# Nanobody substitutions against a Sulfitobacter STAS domain-containing protein

The target, a STAS domain-containing protein from Sulfitobacter: MTCKIMLSDRLHSGKADDLIRLLAQKSGQDITIDGLKVLSVGARAAEILLRFQRFCLSSGHVFQIEASPDFVDDLRLMGMAEALLGGEQPL

The starting nanobody, numbered sequentially along the chain: EVQLVESGGGLVQAGGSLRLSCVASGITIDGDFMAWYRQPPGNERDWVATIIEGVPGYADSVKGRFTVSRDNAKNTLYLQMNSLEPEDTATYYCWDVDENIWGQGTLVTVSS

Predicted starting complex, target first:
Amino acid sequence: MTCKIMLSDRLHSGKADDLIRLLAQKSGQDITIDGLKVLSVGARAAEILLRFQRFCLSSGHVFQIEASPDFVDDLRLMGMAEALLGGEQPL
Amino acid sequence: EVQLVESGGGLVQAGGSLRLSCVASGITIDGDFMAWYRQPPGNERDWVATIIEGVPGYADSVKGRFTVSRDNAKNTLYLQMNSLEPEDTATYYCWDVDENIWGQGTLVTVSS
């Protein structure tokens, strides 16, 4: 079963804590992250997504992020774009 | 050597309780992304519970009956299982997701 999770437009500080709470409840299934509305993402939120990706992939589940251009840009600035998005993201 | 060792499984009647322990050695699990999975006989391994930064998550089938917790002083992850049902019969596995290490499992059998 695939679960789709909608991200907030700004993923910093307190929104990162909200993300942990949401993702903790969605463990053990295929995940698609809808990040198309994201305008900015902080390092903590990006790290949470990376840890959860490892969880999904290591447990035999799919983890995908649909990322906006701004989301991709922020991840690239943090050096996380290839790891989190699979290295095939343009720009 | 890094290991996770589960214990506390056994035979219990429906409605009973068990507490599973997962003792880590070679690493400190404080702050780690930890999970409990179970494999019922003849079935795939299913997610049971997650704990990340003190925030627990539970599969719908166990919510309200199972509680995950961590004792950092003992480097141990716990799963408290109450109101056990025959459908809870499985081998239970502890997983440190950050380190990608699984324990060997502990068998829980719930009889009617």

All structures and outcomes here came from computational prediction of the interface, not from measurement.

## Val55 to Leu and Gly57 to Leu

The first variant put leucine at two binder positions in CDR2. Val55 had packed against target Ile20 and Arg21, while Gly57 only grazed target Ala24 and Gln25. What the pair did was sharply reduce predicted binding relative to the starting design. No reliable complex emerged. The added bulk may have crowded the target helix, though neither substitution could be blamed alone.

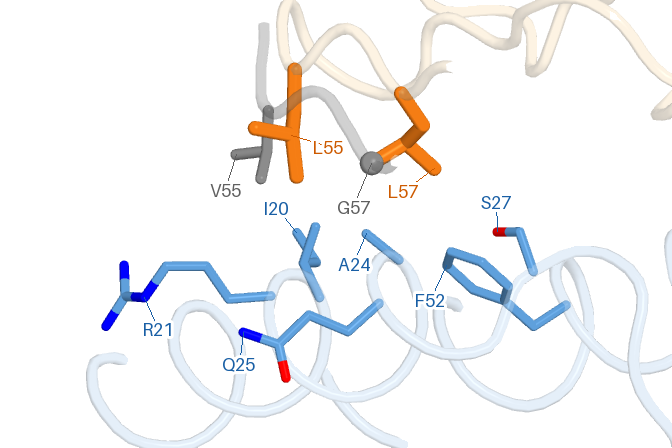
Val55 to Leu and Gly57 to Leu near target Ile20, Arg21, Ala24 and Gln25, with old side chains gray, new ones orange and target residues blue. Throughout, dashed lines are the polar contacts of just the one model drawn; the text follows the consensus of the predictions, so the two can differ.

## Thr28 to Asp and Asp32 to Arg

In CDR1, Thr28 had no consistent contact, and Asp32 brushed target Arg51. Carrying aspartate and arginine there, the binder was predicted to bind about like the current lead, still the starting design, which was kept. Asp28 stayed off the target and Arg32 remained marginal, probably explaining why even a charge reversal mattered little.

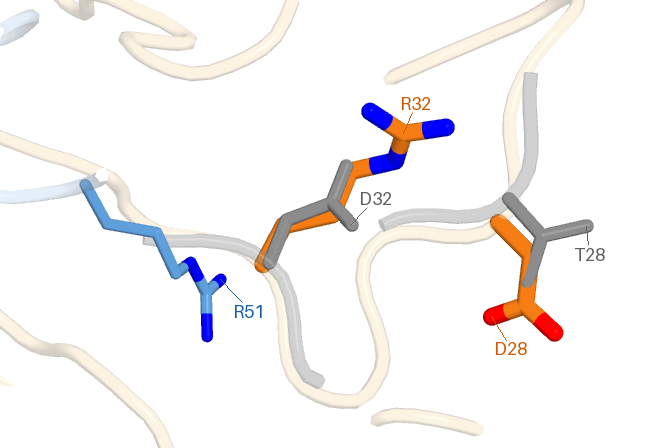
Thr28 to Asp and Asp32 to Arg, with target Arg51.

## Phe33 to Met and Ile52 to Pro

Phe33 in CDR1 had rested against target Arg51, Phe52 and Phe55, and Ile52 in CDR2 against the same arginine. For the Met33 and Pro52 variant, expected binding was far weaker than the current lead's. Its placement was uncertain. Methionine lacks a flat ring to set against the target's aromatics, and proline may have distorted CDR2.

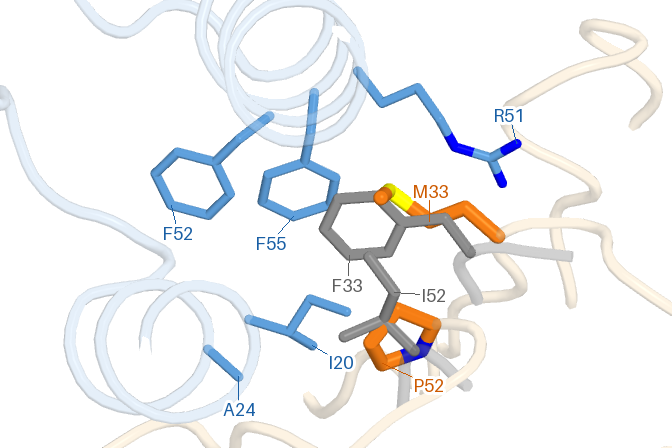
Phe33 to Met and Ile52 to Pro, with target Arg51, Phe52 and Phe55.

## Gly57 to Leu and Asp98 to Trp

Leucine again replaced Gly57 beside target Ala24 and Gln25, while tryptophan replaced Asp98 in CDR3, which had formed a salt bridge with target Arg51. Together they greatly reduced predicted binding. The complex could not be modelled reliably. Tryptophan cannot supply the negative charge, but Leu57 was also a possible cause.

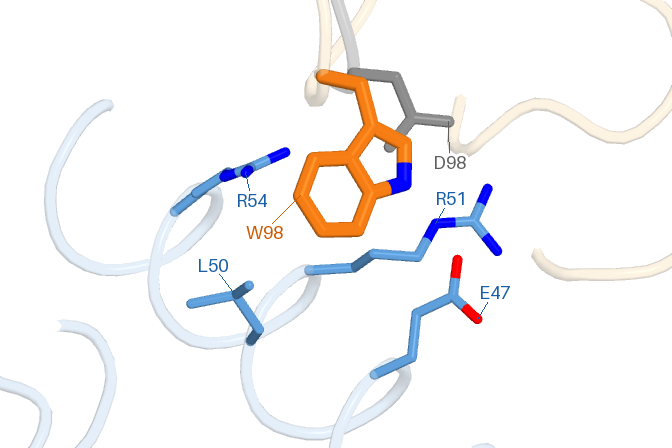
Asp98 to Trp, overlaid on the earlier design's pose, near target Glu47, Arg51 and Arg54.

## Thr28 to Asp and Pro56 to Thr

Thr28 lay off the interface, and Pro56 in CDR2 hydrogen-bonded to target Gln25 through its backbone. With Asp28 and Thr56, the binder was predicted to bind better, and it became the current lead. Thr56 kept the backbone bond, Asp28 made no lasting contact, and binder Glu53 stopped packing against target Ile20. These contacts did not explain the gain. Removing proline may have relaxed the loop, but that substitution was not tested alone.

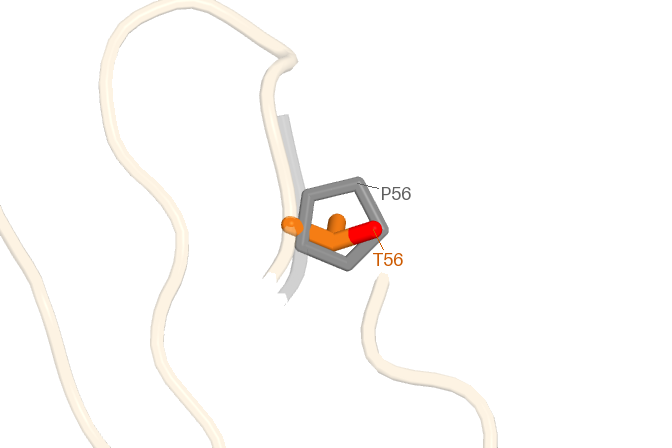
Pro56 to Thr, with no target residue close enough to draw.

## Asp32 to Asn and Phe33 to Tyr

This variant neutralized Asp32, at the fringe of target Arg51, and added a hydroxyl to Phe33, which contacted target Arg51, Phe52 and Phe55. Binding was expected to be weaker than the current lead's. Asn32 stayed marginal, and Tyr33 lost target Phe55. Binder Thr50 picked up that residue, while binder Ile52 shifted from target Arg51 to Ala24. The hydroxyl may have displaced the ring within a largely nonpolar patch.

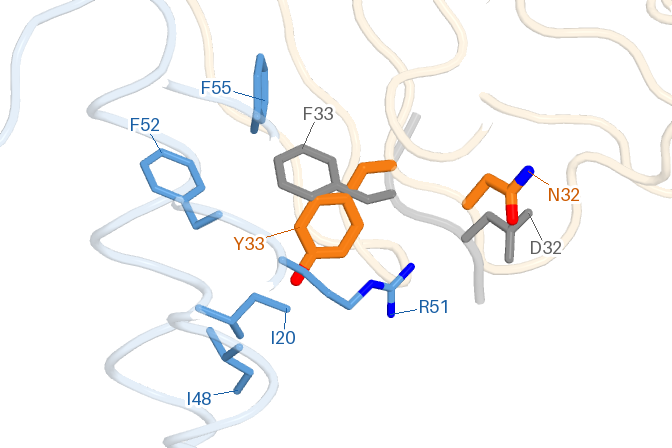
Asp32 to Asn and Phe33 to Tyr, with target Arg51, Phe52 and Phe55.

## Gly31 to Asp and Ile52 to Tyr

Both original residues met target Arg51, Gly31 in CDR1 through a backbone hydrogen bond and Ile52 through packing. The effect of Asp31 and Tyr52 was a large drop in predicted binding. Tyr52 reached target Ile20, Ile48, Arg51 and Phe52 and hydrogen-bonded to the arginine. However, Asp31 only skimmed that arginine, and binder Glu53 lost its salt bridge to it. The extra contacts may have come at the cost of a poorer overall fit.

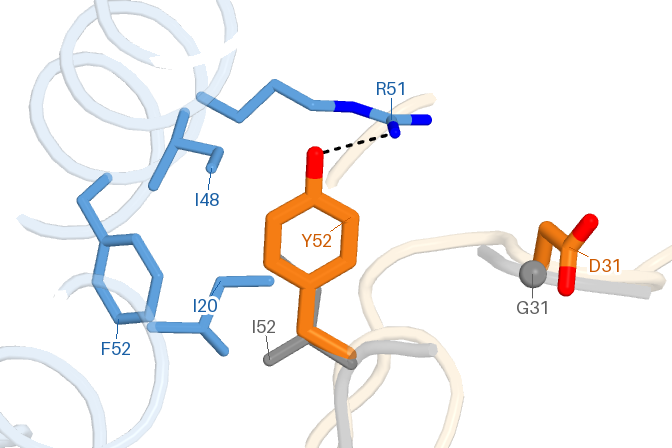
Gly31 to Asp and Ile52 to Tyr, with target Ile20, Ile48, Arg51 and Phe52.

## Ile52 to Tyr and Gly57 to Ile

Two CDR2 residues grew: Ile52, against target Arg51, and Gly57, just within reach of target Ala24 and Gln25. Carrying Tyr52 and Ile57, the binder was predicted to bind far worse than the current lead. No dependable pose was found. Tyr52 had allowed one in the previous variant, so branched Ile57 may have added a clash.

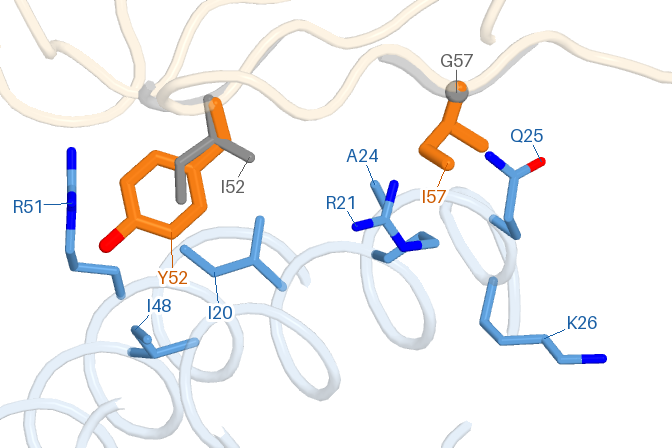
Ile52 to Tyr and Gly57 to Ile, overlaid on the earlier design's pose, near target Ala24, Gln25 and Arg51.

## Phe33 to Tyr and Thr56 to Asp

Tyrosine again replaced Phe33 against target Arg51, Phe52 and Phe55, while aspartate replaced Thr56, the backbone partner of target Gln25. For this variant, expected binding was weaker than the current lead's. Asp56 preserved the hydrogen bond, but Tyr33 again lost target Phe55. The repetition pointed toward tyrosine as the likelier cause.

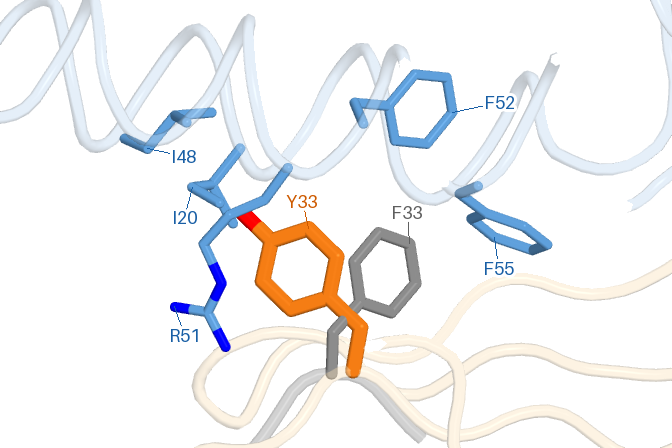
Phe33 to Tyr, with target Arg51, Phe52 and Phe55.

## Phe33 to Gly and Thr50 to Ser

Glycine removed the Phe33 ring from target Arg51, Phe52 and Phe55, and serine trimmed Thr50 in CDR2, which had hydrogen-bonded to target Ser27. The two substitutions cut predicted binding severely. The binder had no well-defined position. Serine retains a hydroxyl, so the cavity left by the ring seemed the more plausible problem.

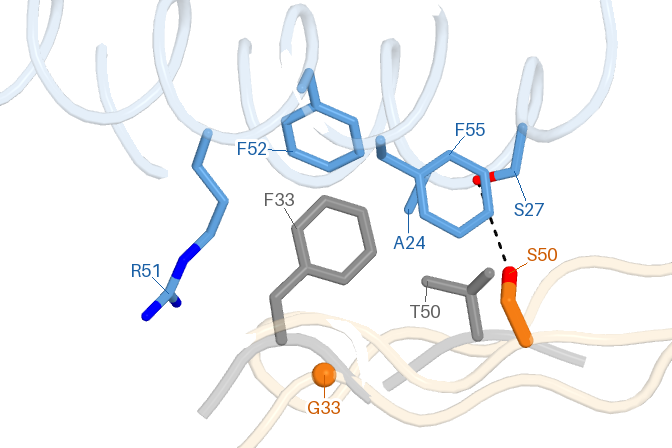
Phe33 to Gly and Thr50 to Ser, with target Ser27, Arg51, Phe52 and Phe55.

## Gly57 to Ser and Asp98 to Ser

Gly57 had lightly touched target Ala24 and Gln25, and Asp98 had paired with target Arg51. With serine at both positions, the binder was predicted to bind much worse than the current lead. The modelled complex was unreliable. Serine is small, so the missing charge or a poorly placed hydroxyl seemed likelier than crowding.

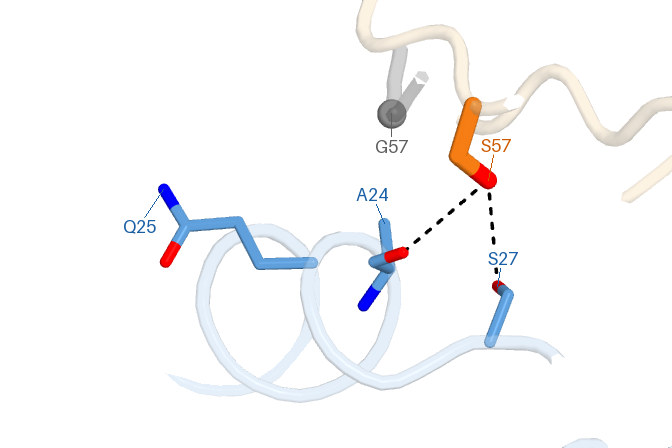
Gly57 to Ser, with target Ala24, Gln25 and Ser27.

## Phe33 to Trp and Ile52 to Asp

Phe33 and Ile52 had both leaned on target Arg51, with Phe33 also meeting target Phe52 and Phe55. Expected binding for the Trp33 and Asp52 variant fell far below the current lead's. No convincing arrangement emerged. Tryptophan may have been too large, and aspartate may have buried a charge where nonpolar packing was needed.

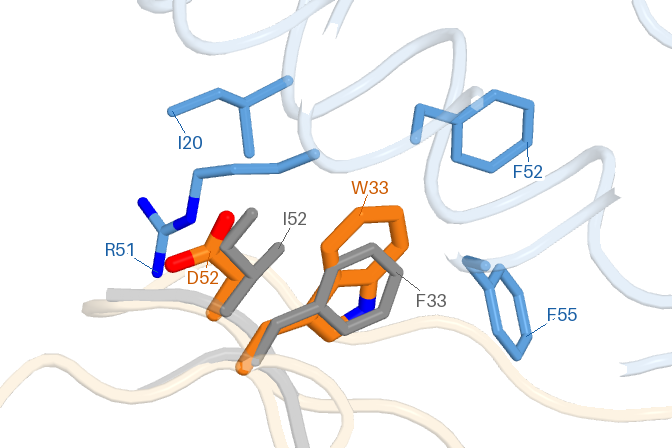
Phe33 to Trp and Ile52 to Asp, overlaid on the earlier design's pose, near target Arg51, Phe52 and Phe55.

## Val55 to Asn and Asp98 to Trp

Asparagine replaced Val55 against target Ile20 and Arg21, and tryptophan replaced Asp98 opposite target Arg51. What this did was lower predicted binding steeply. The pose was again uncertain. Giving up a nonpolar contact and a salt bridge together could account for it.

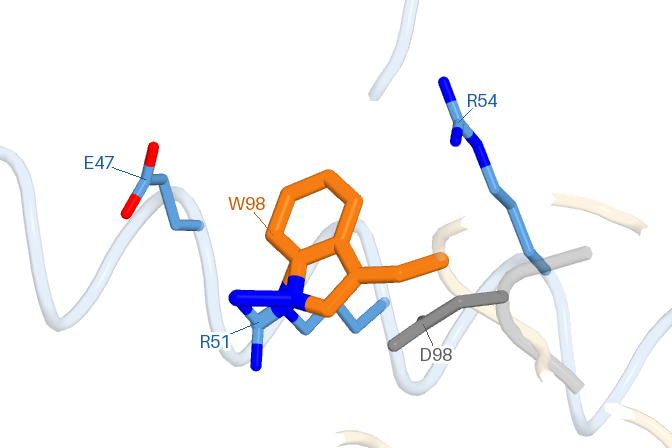
Asp98 to Trp, with target Glu47, Arg51 and Arg54.

## Ile52 to Pro and Asp98 to Ser

Both substitutions involved contacts with target Arg51, the packing of Ile52 and the salt bridge of Asp98. Carrying Pro52 and Ser98, the binder was predicted to bind far worse than the current lead. It could not be placed with confidence. Each substitution had already appeared in a poor variant, so their shares of the loss remained unclear.

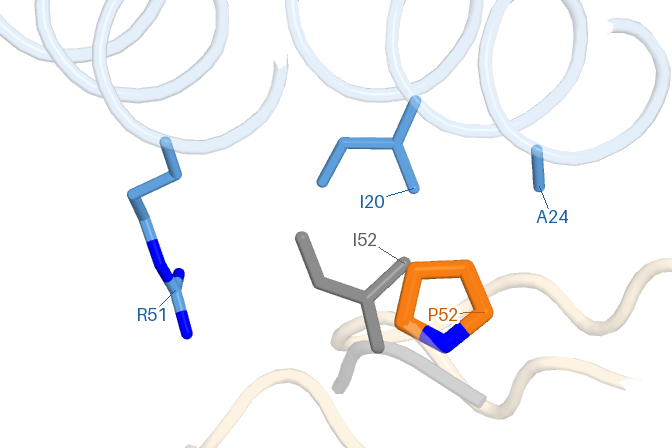
Ile52 to Pro, overlaid on the earlier design's pose, near target Ile20, Ala24 and Arg51.

## Gly31 to Ser and Trp95 to Phe

The backbone of Gly31 had bonded to target Arg51, and Trp95 in CDR3 had covered target Phe55, Ser58 and Ser59. For the Ser31 and Phe95 variant, expected binding was on par with that of the current lead, which was retained. Ser31 lost the bond, Phe95 reached only target Ser58, and binder Thr50 lost its bond to target Ser27. Binder Val97 gained packing against target Arg54, but the contacts did not fully explain this tolerance.

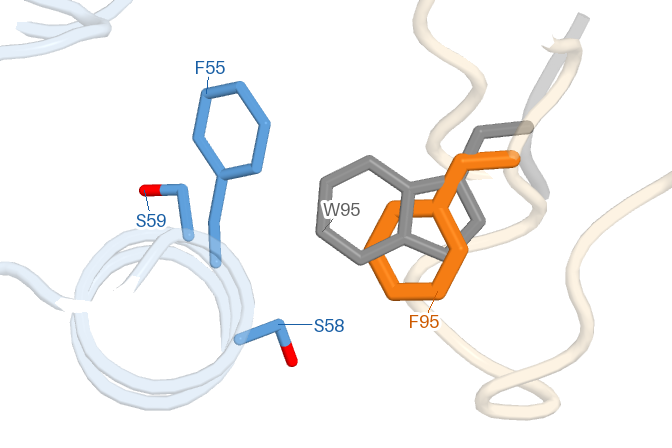
Trp95 to Phe, with target Phe55, Ser58 and Ser59.

## Val55 to Leu and Val97 to Leu

Two binder valines became leucines: Val55, against target Ile20 and Arg21, and Val97 in CDR3, against target Phe55. The pair reduced predicted binding greatly. Both leucines kept those contacts, and Leu97 added target Arg54, so no lost contact accounted for the result. The longer side chains may have fitted less snugly.

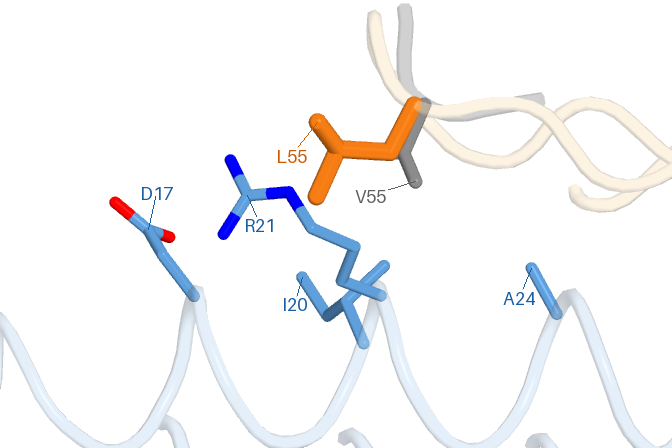
Val55 to Leu, with target Asp17, Ile20, Arg21 and Ala24.

## Phe33 to Asn and Val97 to Thr

Phe33 and Val97 had both packed against target Phe55, and Phe33 also against target Arg51 and Phe52. With Asn33 and Thr97, the binder was predicted to bind much worse than the current lead. No trustworthy complex formed. Two polar groups probably suited the aromatic patch poorly.

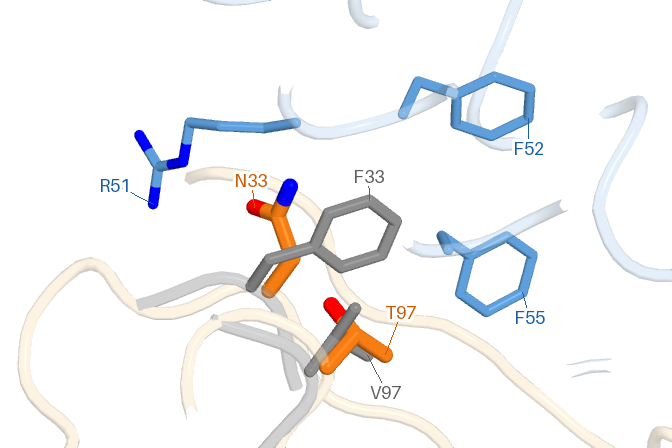
Phe33 to Asn and Val97 to Thr, with target Arg51, Phe52 and Phe55.

## Gly54 to Asp and Thr56 to Ile

In CDR2, Gly54 had no persistent contact, and Thr56 held the backbone bond to target Gln25. For the Asp54 and Ile56 variant, expected binding was stronger, making it the current lead. Asp54 stayed clear of the target and Ile56 kept the bond, leaving the gain unexplained by contacts. Loop shape, or attraction to the target's arginines, may have contributed.

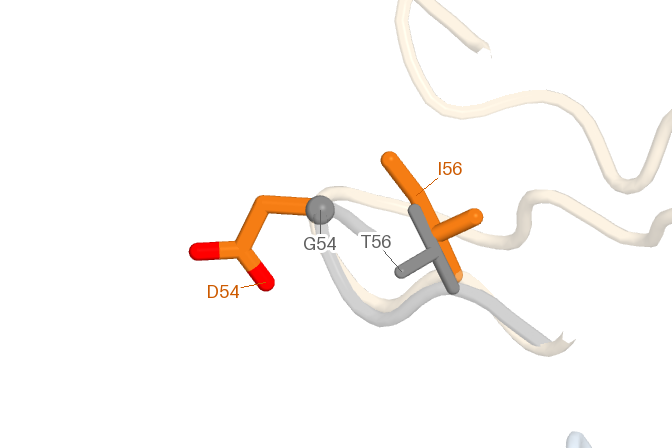
Gly54 to Asp and Thr56 to Ile, with no target residue close enough to draw.

## Asp32 to Ile and Gly57 to Ala

Asp32 had brushed target Arg51, and Gly57 had grazed target Ala24 and Gln25. What Ile32 and Ala57 did was raise predicted binding, and both were carried forward. Ile32 made no regular contact, while Ala57 packed against both helix residues. The binder also lost the Gly31 hydrogen bond and Glu53 salt bridge to target Arg51, and the Ile56 bond to target Gln25. A methyl group may have filled a small nonpolar gap unsuited to leucine, isoleucine or serine, although Ala57 was not tested alone.

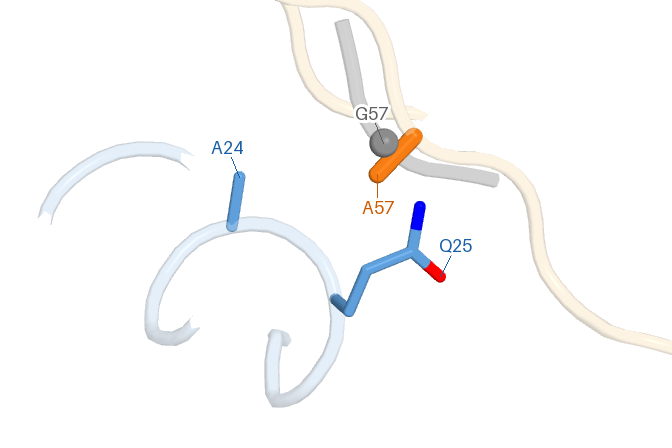
Gly57 to Ala, with target Ala24 and Gln25.

## The resulting design and the target's preferences

The best design overall combined Thr28 to Asp, Asp32 to Ile, Gly54 to Asp, Pro56 to Ile (by way of threonine) and Gly57 to Ala. It had a confidently modelled interface and was predicted to bind far better than the start.

Its sequence: EVQLVESGGGLVQAGGSLRLSCVASGIDIDGIFMAWYRQPPGNERDWVATIIEDVIAYADSVKGRFTVSRDNAKNTLYLQMNSLEPEDTATYYCWDVDENIWGQGTLVTVSS

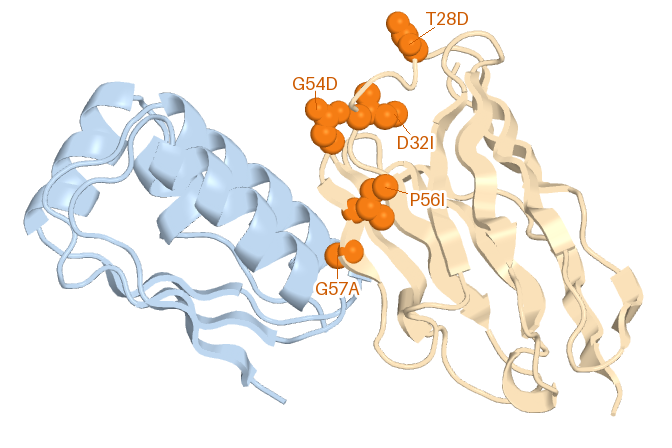
The final complex, with the target pale blue, the binder pale orange and side chains that differ from the start as orange spheres.

The predictions favored aromatic and nonpolar residues around target Phe55: binder Phe33, Val97, framework Tyr37 and Trp95, where phenylalanine was also tolerated. Phe33 additionally met target Arg51 and Phe52, and every variant replacing it fared worse. Elsewhere, the favored side chains were compact and nonpolar, with binder Ile52 against target Ile20 and Phe52, binder Val55 against target Arg21, and binder Ala57 against target Ala24 and Gln25.

Acidic residues suited the target's arginines, with binder Asp98 paired to target Arg51 and binder Glu53 to target Arg44. Binder Thr50 and Trp47 met the target loop at Ser27, by hydrogen bonding and packing respectively. Binder positions 28, 32, 54 and 56 offered the most room for variation.

Because substitutions always came in pairs, individual effects remained inferences. On that basis, the predictions argued against replacing Phe33 or Ile52, removing the charge of Asp98, lengthening Val55 or Val97 or making them polar, and going beyond alanine at binder position 57.